Reshaping a minibinder against an actinomycete oxidoreductase

Our target is a deazaflavin-dependent oxidoreductase of the nitroreductase family: MRRVYGVKRWLYRGDRPNAVARTLNRFWSARFGSGGRLARTRDVELIVTGRSSGRSLAFPIVLADINDTWYAVSMLGANANWVRNVRAAGGAATIRHGQSWDVHLAEVPVPQRAPILKRYLDVAPGARPHVPVDRSEPVEAFVPIAADFPVFRVDGCAPEAPHH

Our starting binder has 77 residues: QRRLSDEEMAAFVHSADFLALYNRMMDAIEAYYERNPGADDDADRAFLAELAAFLREEFPKYPGIDPDGVEEFVRAL

Modelled complex:
Amino acid sequence: MRRVYGVKRWLYRGDRPNAVARTLNRFWSARFGSGGRLARTRDVELIVTGRSSGRSLAFPIVLADINDTWYAVSMLGANANWVRNVRAAGGAATIRHGQSWDVHLAEVPVPQRAPILKRYLDVAPGARPHVPVDRSEPVEAFVPIAADFPVFRVDGCAPEAPHH
Amino acid sequence: QRRLSDEEMAAFVHSADFLALYNRMMDAIEAYYERNPGADDDADRAFLAELAAFLREEFPKYPGIDPDGVEEFVRAL
């Protein structure tokens, strides 16, 4: 049975975040929320419950696309805060780009990551200095490093995939 | 310090150096609540001041980070 995570959690989440969460959410909303000016559909906020705070935390990410499917990639590896929070939440998250979508992030097995990592470097210039393989290399060059970079498939309703 | 354009801010928040620093800040937030499960708004505001100081002290260690972007972010704390 498919679990519809975000709908139920969203309906029962507290609307009284602590002052730290309120301050961060105010900044992101003012710069990138419903009135935000992110030019590309792939430039999103990933919102996930903090494993220690219990509050919704927003992380700016760039989604990679393959065959009209969105993928979230951690350029910081498995120790990234959002990766640990997503894993602790069982994959439950929200993606925001103007609108919000409750999604499930399904972890992609290591053998399937290489083409996604190569695509990610193509669409996320900010990640290029952090990943030790150049985007011009063939997909096979990404295989030896694939285990270092968690990849999650975005399942559920999501923004329309880019066409370029 | 100047306010970044929307395009400059988008490039800043998606840069590897900012995201590495942001990740450390988020880890500090999680650790704060582990140590202070009963924190009230006054404790949180004091902690936000500590986060601002942390960001200002640490960002020069990231050569690719835009200092105007850091200051704009820190002012919002």

The site on the target includes a helix bearing Val20, Leu24, Phe27, Trp28 and Arg31, a strand running through Leu57, Phe59 and Pro60, a polar patch around Asn81, and a helical stretch from Gly126 to His130. However plausible they look, the structures and binding effects here are all computed, not measured.

We begin by changing the binder's aspartate 27 to leucine. In helix 2, this aspartate hydrogen-bonds to the target's Asn81 and forms a salt bridge with its Arg84. Set against the starting design, the variant is predicted to bind less well. Leucine merely rests against Asn81, so the lost polar bonds probably matter. We keep only improvements, so the start remains the running best.

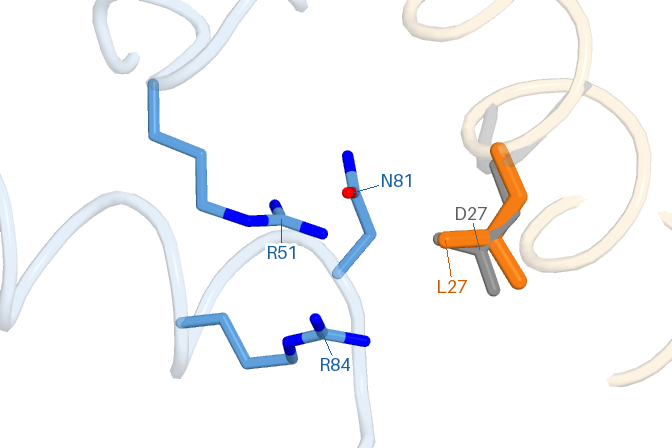
Aspartate 27 (gray) to leucine (orange), with target Arg51, Asn81 and Arg84 in blue. Each close-up shows one of several predicted models, with close polar atoms joined by dashes; the text counts only contacts that most of the models share.

Next comes methionine 26 to proline, where methionine lies against target Leu57, Phe59 and Asn81. In the model, this appears to impair binding severely. No reliable pose emerges, plausibly because proline disrupts helix 2.

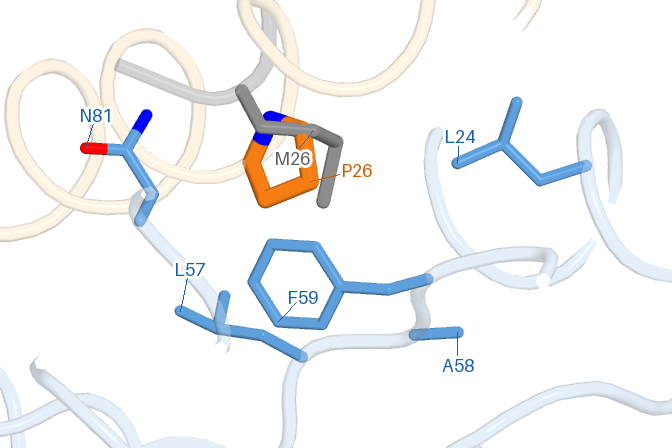
Methionine 26 to proline, near target Leu57, Phe59 and Asn81.

Now take leucine 4 to tyrosine with asparagine 23 to serine. The loop leucine grazes target Arg31; the asparagine contacts target Leu76 and Ala80 and bonds to the backbone of Asn81. This variant will presumably bind far more weakly than the running best. It cannot be placed with confidence. Serine may be too short for that bond, but either change could be responsible.

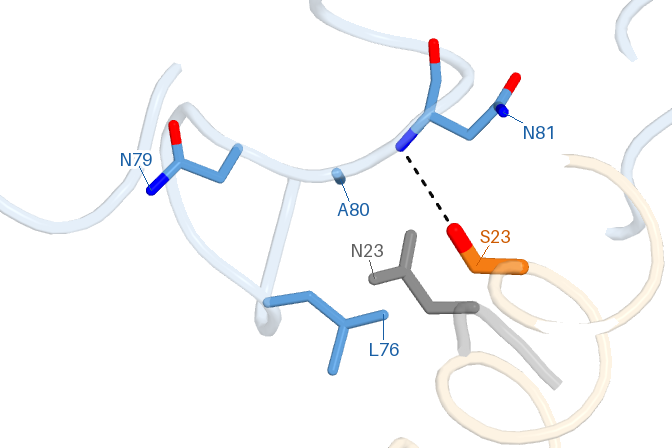
Asparagine 23 to serine, near target Leu76, Ala80 and Asn81.

This round pairs tyrosine 22 to leucine with glutamate 34 to glutamine, both in helix 2. The tyrosine nestles among target Trp28, Phe59 and Pro60, hydrogen-bonding to Trp28 and the Ala58 backbone; the glutamate bonds to target Ser52. The prediction flags a large affinity loss. No dependable complex forms. I suspect the missing ring and hydroxyl, though neither change is isolated.

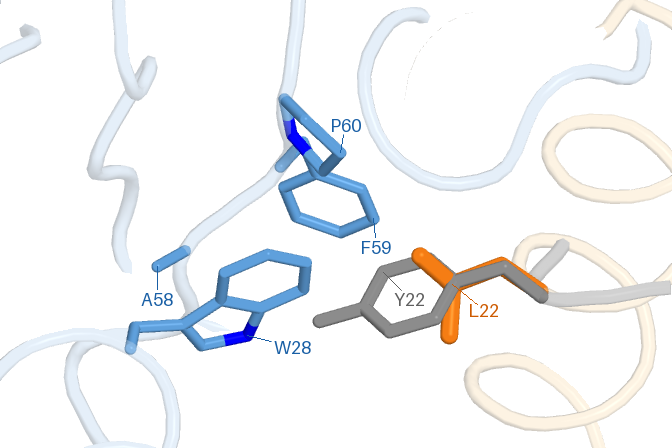
Tyrosine 22 to leucine, overlaid on the earlier pose beside target Trp28, Ala58, Phe59 and Pro60.

In helix 1 we have methionine 9 to tryptophan. Methionine touches target Phe27 and Arg31. Affinity is estimated to be higher than that of the running best. Tryptophan keeps both contacts and reaches target Arg37 and Leu38, suggesting that a ring covers this patch better. We carry it forward.

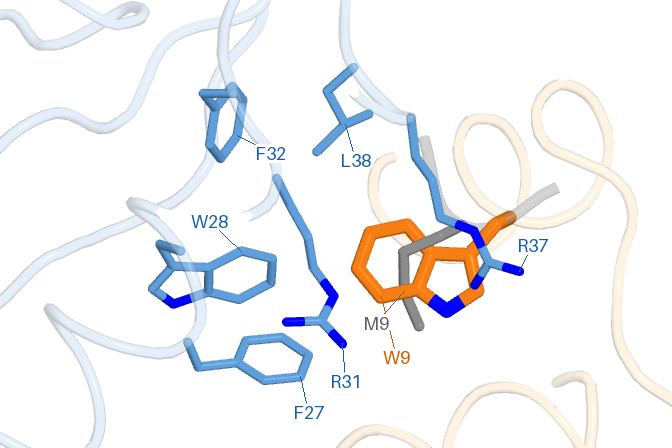
Methionine 9 to tryptophan, near target Phe27, Arg31, Arg37 and Leu38.

Over in helix 4 comes glutamate 72 to glutamine. Glutamate forms salt bridges with target Arg31 and Arg37. Against the running best, computed binding is far inferior. Glutamine only skims the target, and the binder's Leu4 and Trp9 lose hold of Arg37. Since the two side chains are similar in size, charge is the likely explanation.

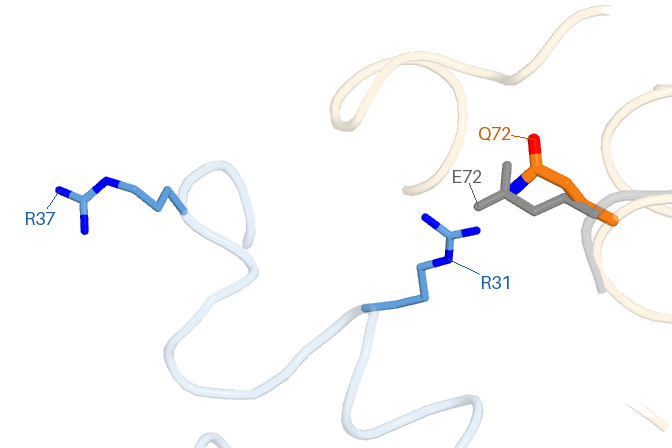
Glutamate 72 to glutamine, near target Arg31 and Arg37.

Consider glutamate 30 to tryptophan, in helix 2, where glutamate hydrogen-bonds to target Ser52, Ser53 and Asn85. Modeled binding suffers greatly. The binder shifts, and the new ring meets target Trp10 instead. Presumably that polar niche cannot accommodate such bulk.

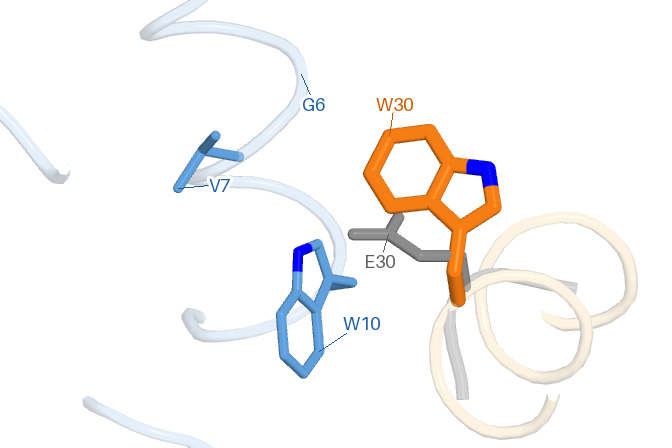
Glutamate 30 to tryptophan, with the old binder overlaid on the new pose near target Gly6, Val7 and Trp10.

Then we combine glutamate 34 to asparagine with glutamate 72 to arginine. The first now just brushes target Ser52; the second pairs with target Arg31 and Arg37. We expect much weaker binding than the running best. There is no trustworthy pose. Repulsion between arginines would fit the earlier result at 72, though position 34 may contribute.

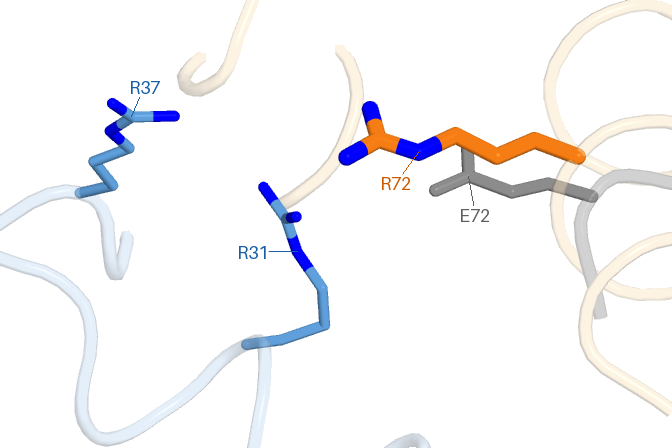
Glutamate 72 to arginine, near target Arg31 and Arg37.

Next are tryptophan 9 to phenylalanine and leucine 19 to glutamine. The tryptophan covers target Phe27, Arg31, Arg37 and Leu38; the leucine, in helix 2, meets target Phe59, Pro60 and Met75. The prediction flags an affinity gain. Phenylalanine sits against target Phe27, Trp28 and Arg31, while glutamine keeps Met75 and hydrogen-bonds to the Pro60 backbone. The new bond or the more compact ring could explain it, and both changes stay.

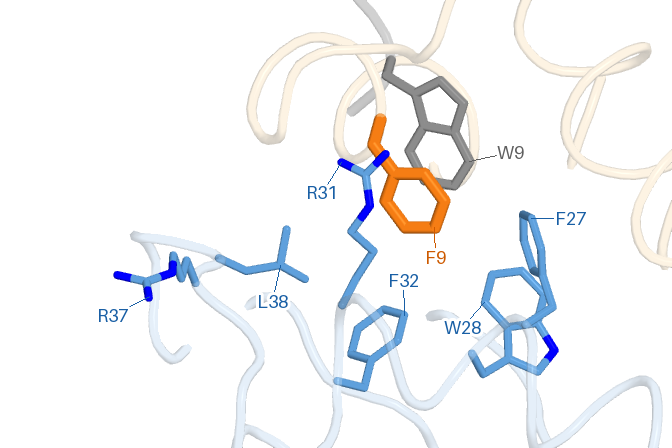
Tryptophan 9 to phenylalanine, near target Phe27, Trp28 and Arg31.

Now alanine 16 to proline accompanies methionine 26 to glutamine. The alanine, early in helix 2, bonds through its backbone to target Gly126 and His130; the methionine contacts target Leu57, Phe59 and Asn81. Estimated affinity falls below the running best. Proline stays in contact but, lacking an amide hydrogen, loses those bonds. Glutamine bonds to the target's Ala58 backbone but leaves Leu57. Either loss could matter.

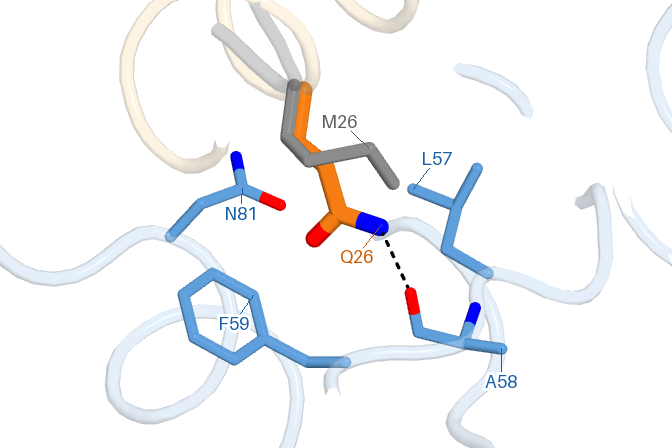
Methionine 26 to glutamine, near target Leu57, Ala58, Phe59 and Asn81.

Farther along helix 2 is tyrosine 33 to tryptophan. Tyrosine bonds to target Asn18 and touches Val20 and Ser53. Compared with the running best, predicted binding is superior. Tryptophan gives up the hydrogen bond but also reaches target Arg55 and Leu57, while the binder's Glu30 changes partners, gaining a salt bridge to target Arg51. The broader ring probably buries more surface, and we keep it.

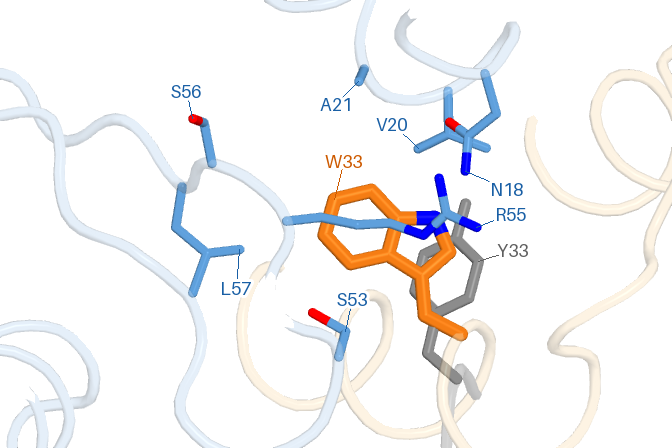
Tyrosine 33 to tryptophan, near target Asn18, Val20, Arg55 and Leu57.

This round joins phenylalanine 9 to glutamate with alanine 16 to asparagine. The ring currently touches target Phe27, Arg31 and Leu38, and the alanine meets target Gly126, Pro129 and His130. In the model, binding appears badly impaired. The pose moves, glutamate makes only glancing contact, and asparagine finds no steady partner. Both positions may prefer nonpolar residues, but we cannot separate their effects.

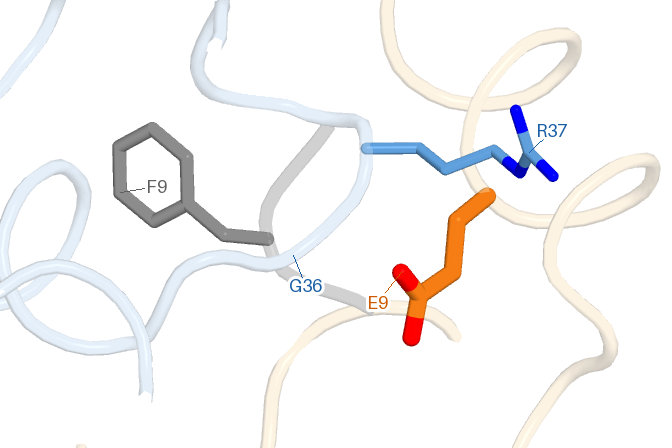
Phenylalanine 9 to glutamate, with the old binder overlaid on the new pose near target Gly36 and Arg37.

What about methionine 25 to leucine? This helix 2 methionine leans on target Leu24. Binding is expected to be on par with the running best. Leucine makes no lasting contact, suggesting that this one contributes little. Methionine stays.

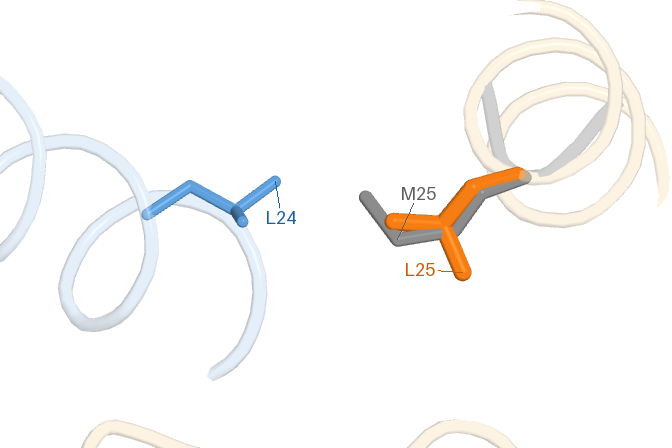
Methionine 25 to leucine, near target Leu24.

Now we take alanine 16 to aspartate, alone. Alanine sits close against target Gly126, Pro129 and His130. The calculation flags a steep affinity loss. No convincing pose results; probably a backbone held this close leaves little room for a larger, charged side chain.

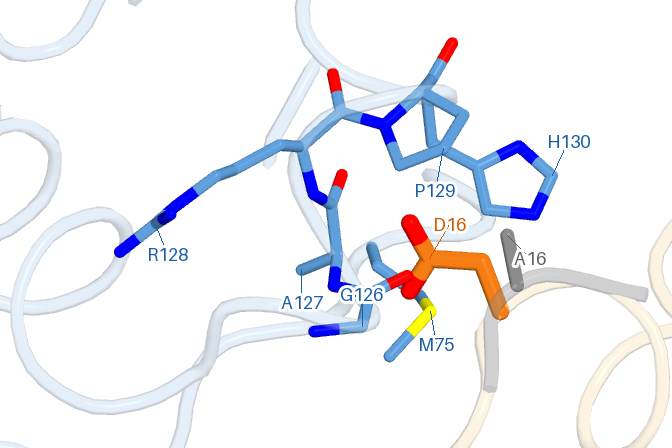
Alanine 16 to aspartate, overlaid on the earlier pose beside target Gly126, Pro129 and His130.

Back in helix 1 is histidine 14 to phenylalanine. Histidine contacts target Asp43, Ile61 and Val62. Affinity is estimated to be close to that of the running best. Phenylalanine adds target Phe32 and Pro60, so the contacts do not explain the tie. Histidine stays.

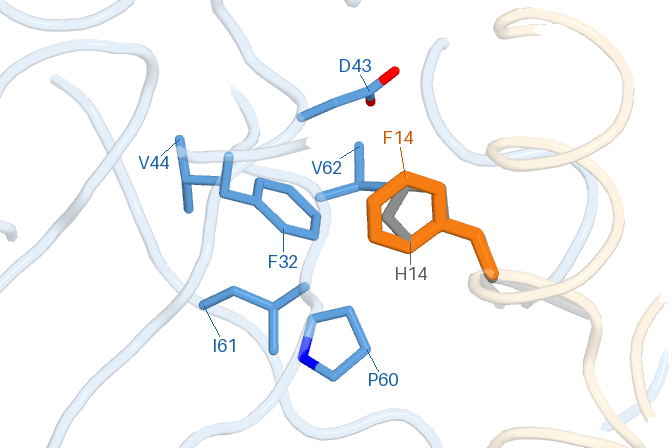
Histidine 14 to phenylalanine, near target Phe32, Asp43, Pro60, Ile61 and Val62.

Next, arginine 3 to glutamine comes with phenylalanine 73 to isoleucine. The loop arginine sits near the like-charged target Arg37; the phenylalanine, in helix 4, meets target Leu24, Phe27 and Trp28. Set against the running best, predicted binding is indistinguishable. Glutamine removes the repulsion, while isoleucine retains only Phe27. The effects may cancel or both be small, and neither change is kept.

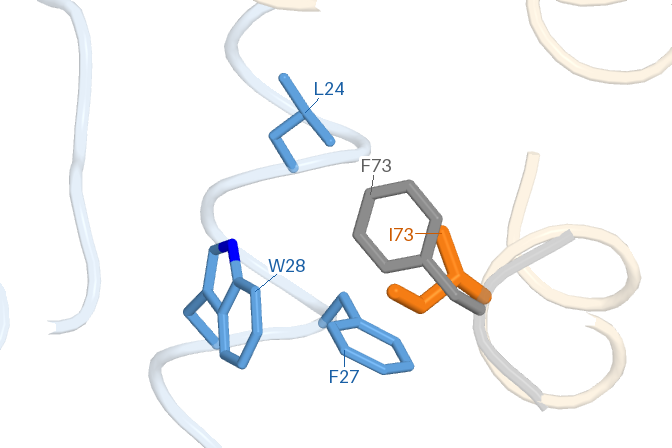
Phenylalanine 73 to isoleucine, near target Leu24, Phe27 and Trp28.

Then comes phenylalanine 73 to histidine, starting from those same contacts. Modeled binding drops sharply. Histidine touches target Ala30 instead, and the binder's Asp41 loses its salt bridge to target Arg22. Given the isoleucine result, this patch seems to need hydrophobicity more than a ring.

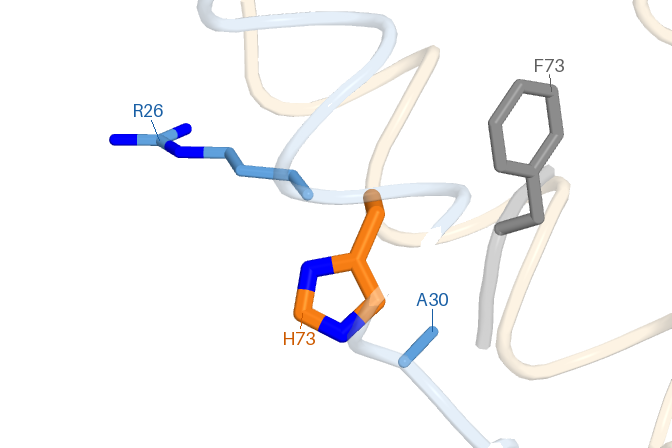
Phenylalanine 73 to histidine, with the old binder overlaid on the new pose near target Arg26 and Ala30.

The best design overall carries Phe9, Gln19 and Trp33, and is predicted to bind far better than the start: QRRLSDEEFAAFVHSADFQALYNRMMDAIEAYWERNPGADDDADRAFLAELAAFLREEFPKYPGIDPDGVEEFVRAL

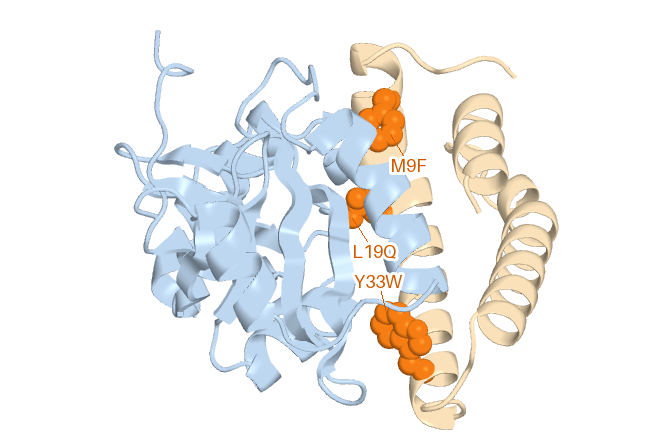
The final complex, with the target pale blue, the binder pale orange and the changed side chains as orange spheres.

So what does this target want? Along the binder's helix 2, the predictions favor a small alanine at 16, methionine at 26 against the target's strand, acidic residues at 27 and 30 for the polar patch, and a broad aromatic ring at 33. They also favor hydrogen-bonding Gln19, Tyr22 and Asn23, although that evidence comes from paired changes. Around the target's Phe27 and Arg31, they favor an aromatic residue at binder position 9, a hydrophobic one at 73 and a negative charge at 72. Positions 14 and 25 look more forgiving. The predictions argue against proline within helix 2, aspartate at 16, bulk at 30, a polar ring at 73, and removing the acids that face the target's arginines from 27 and 72.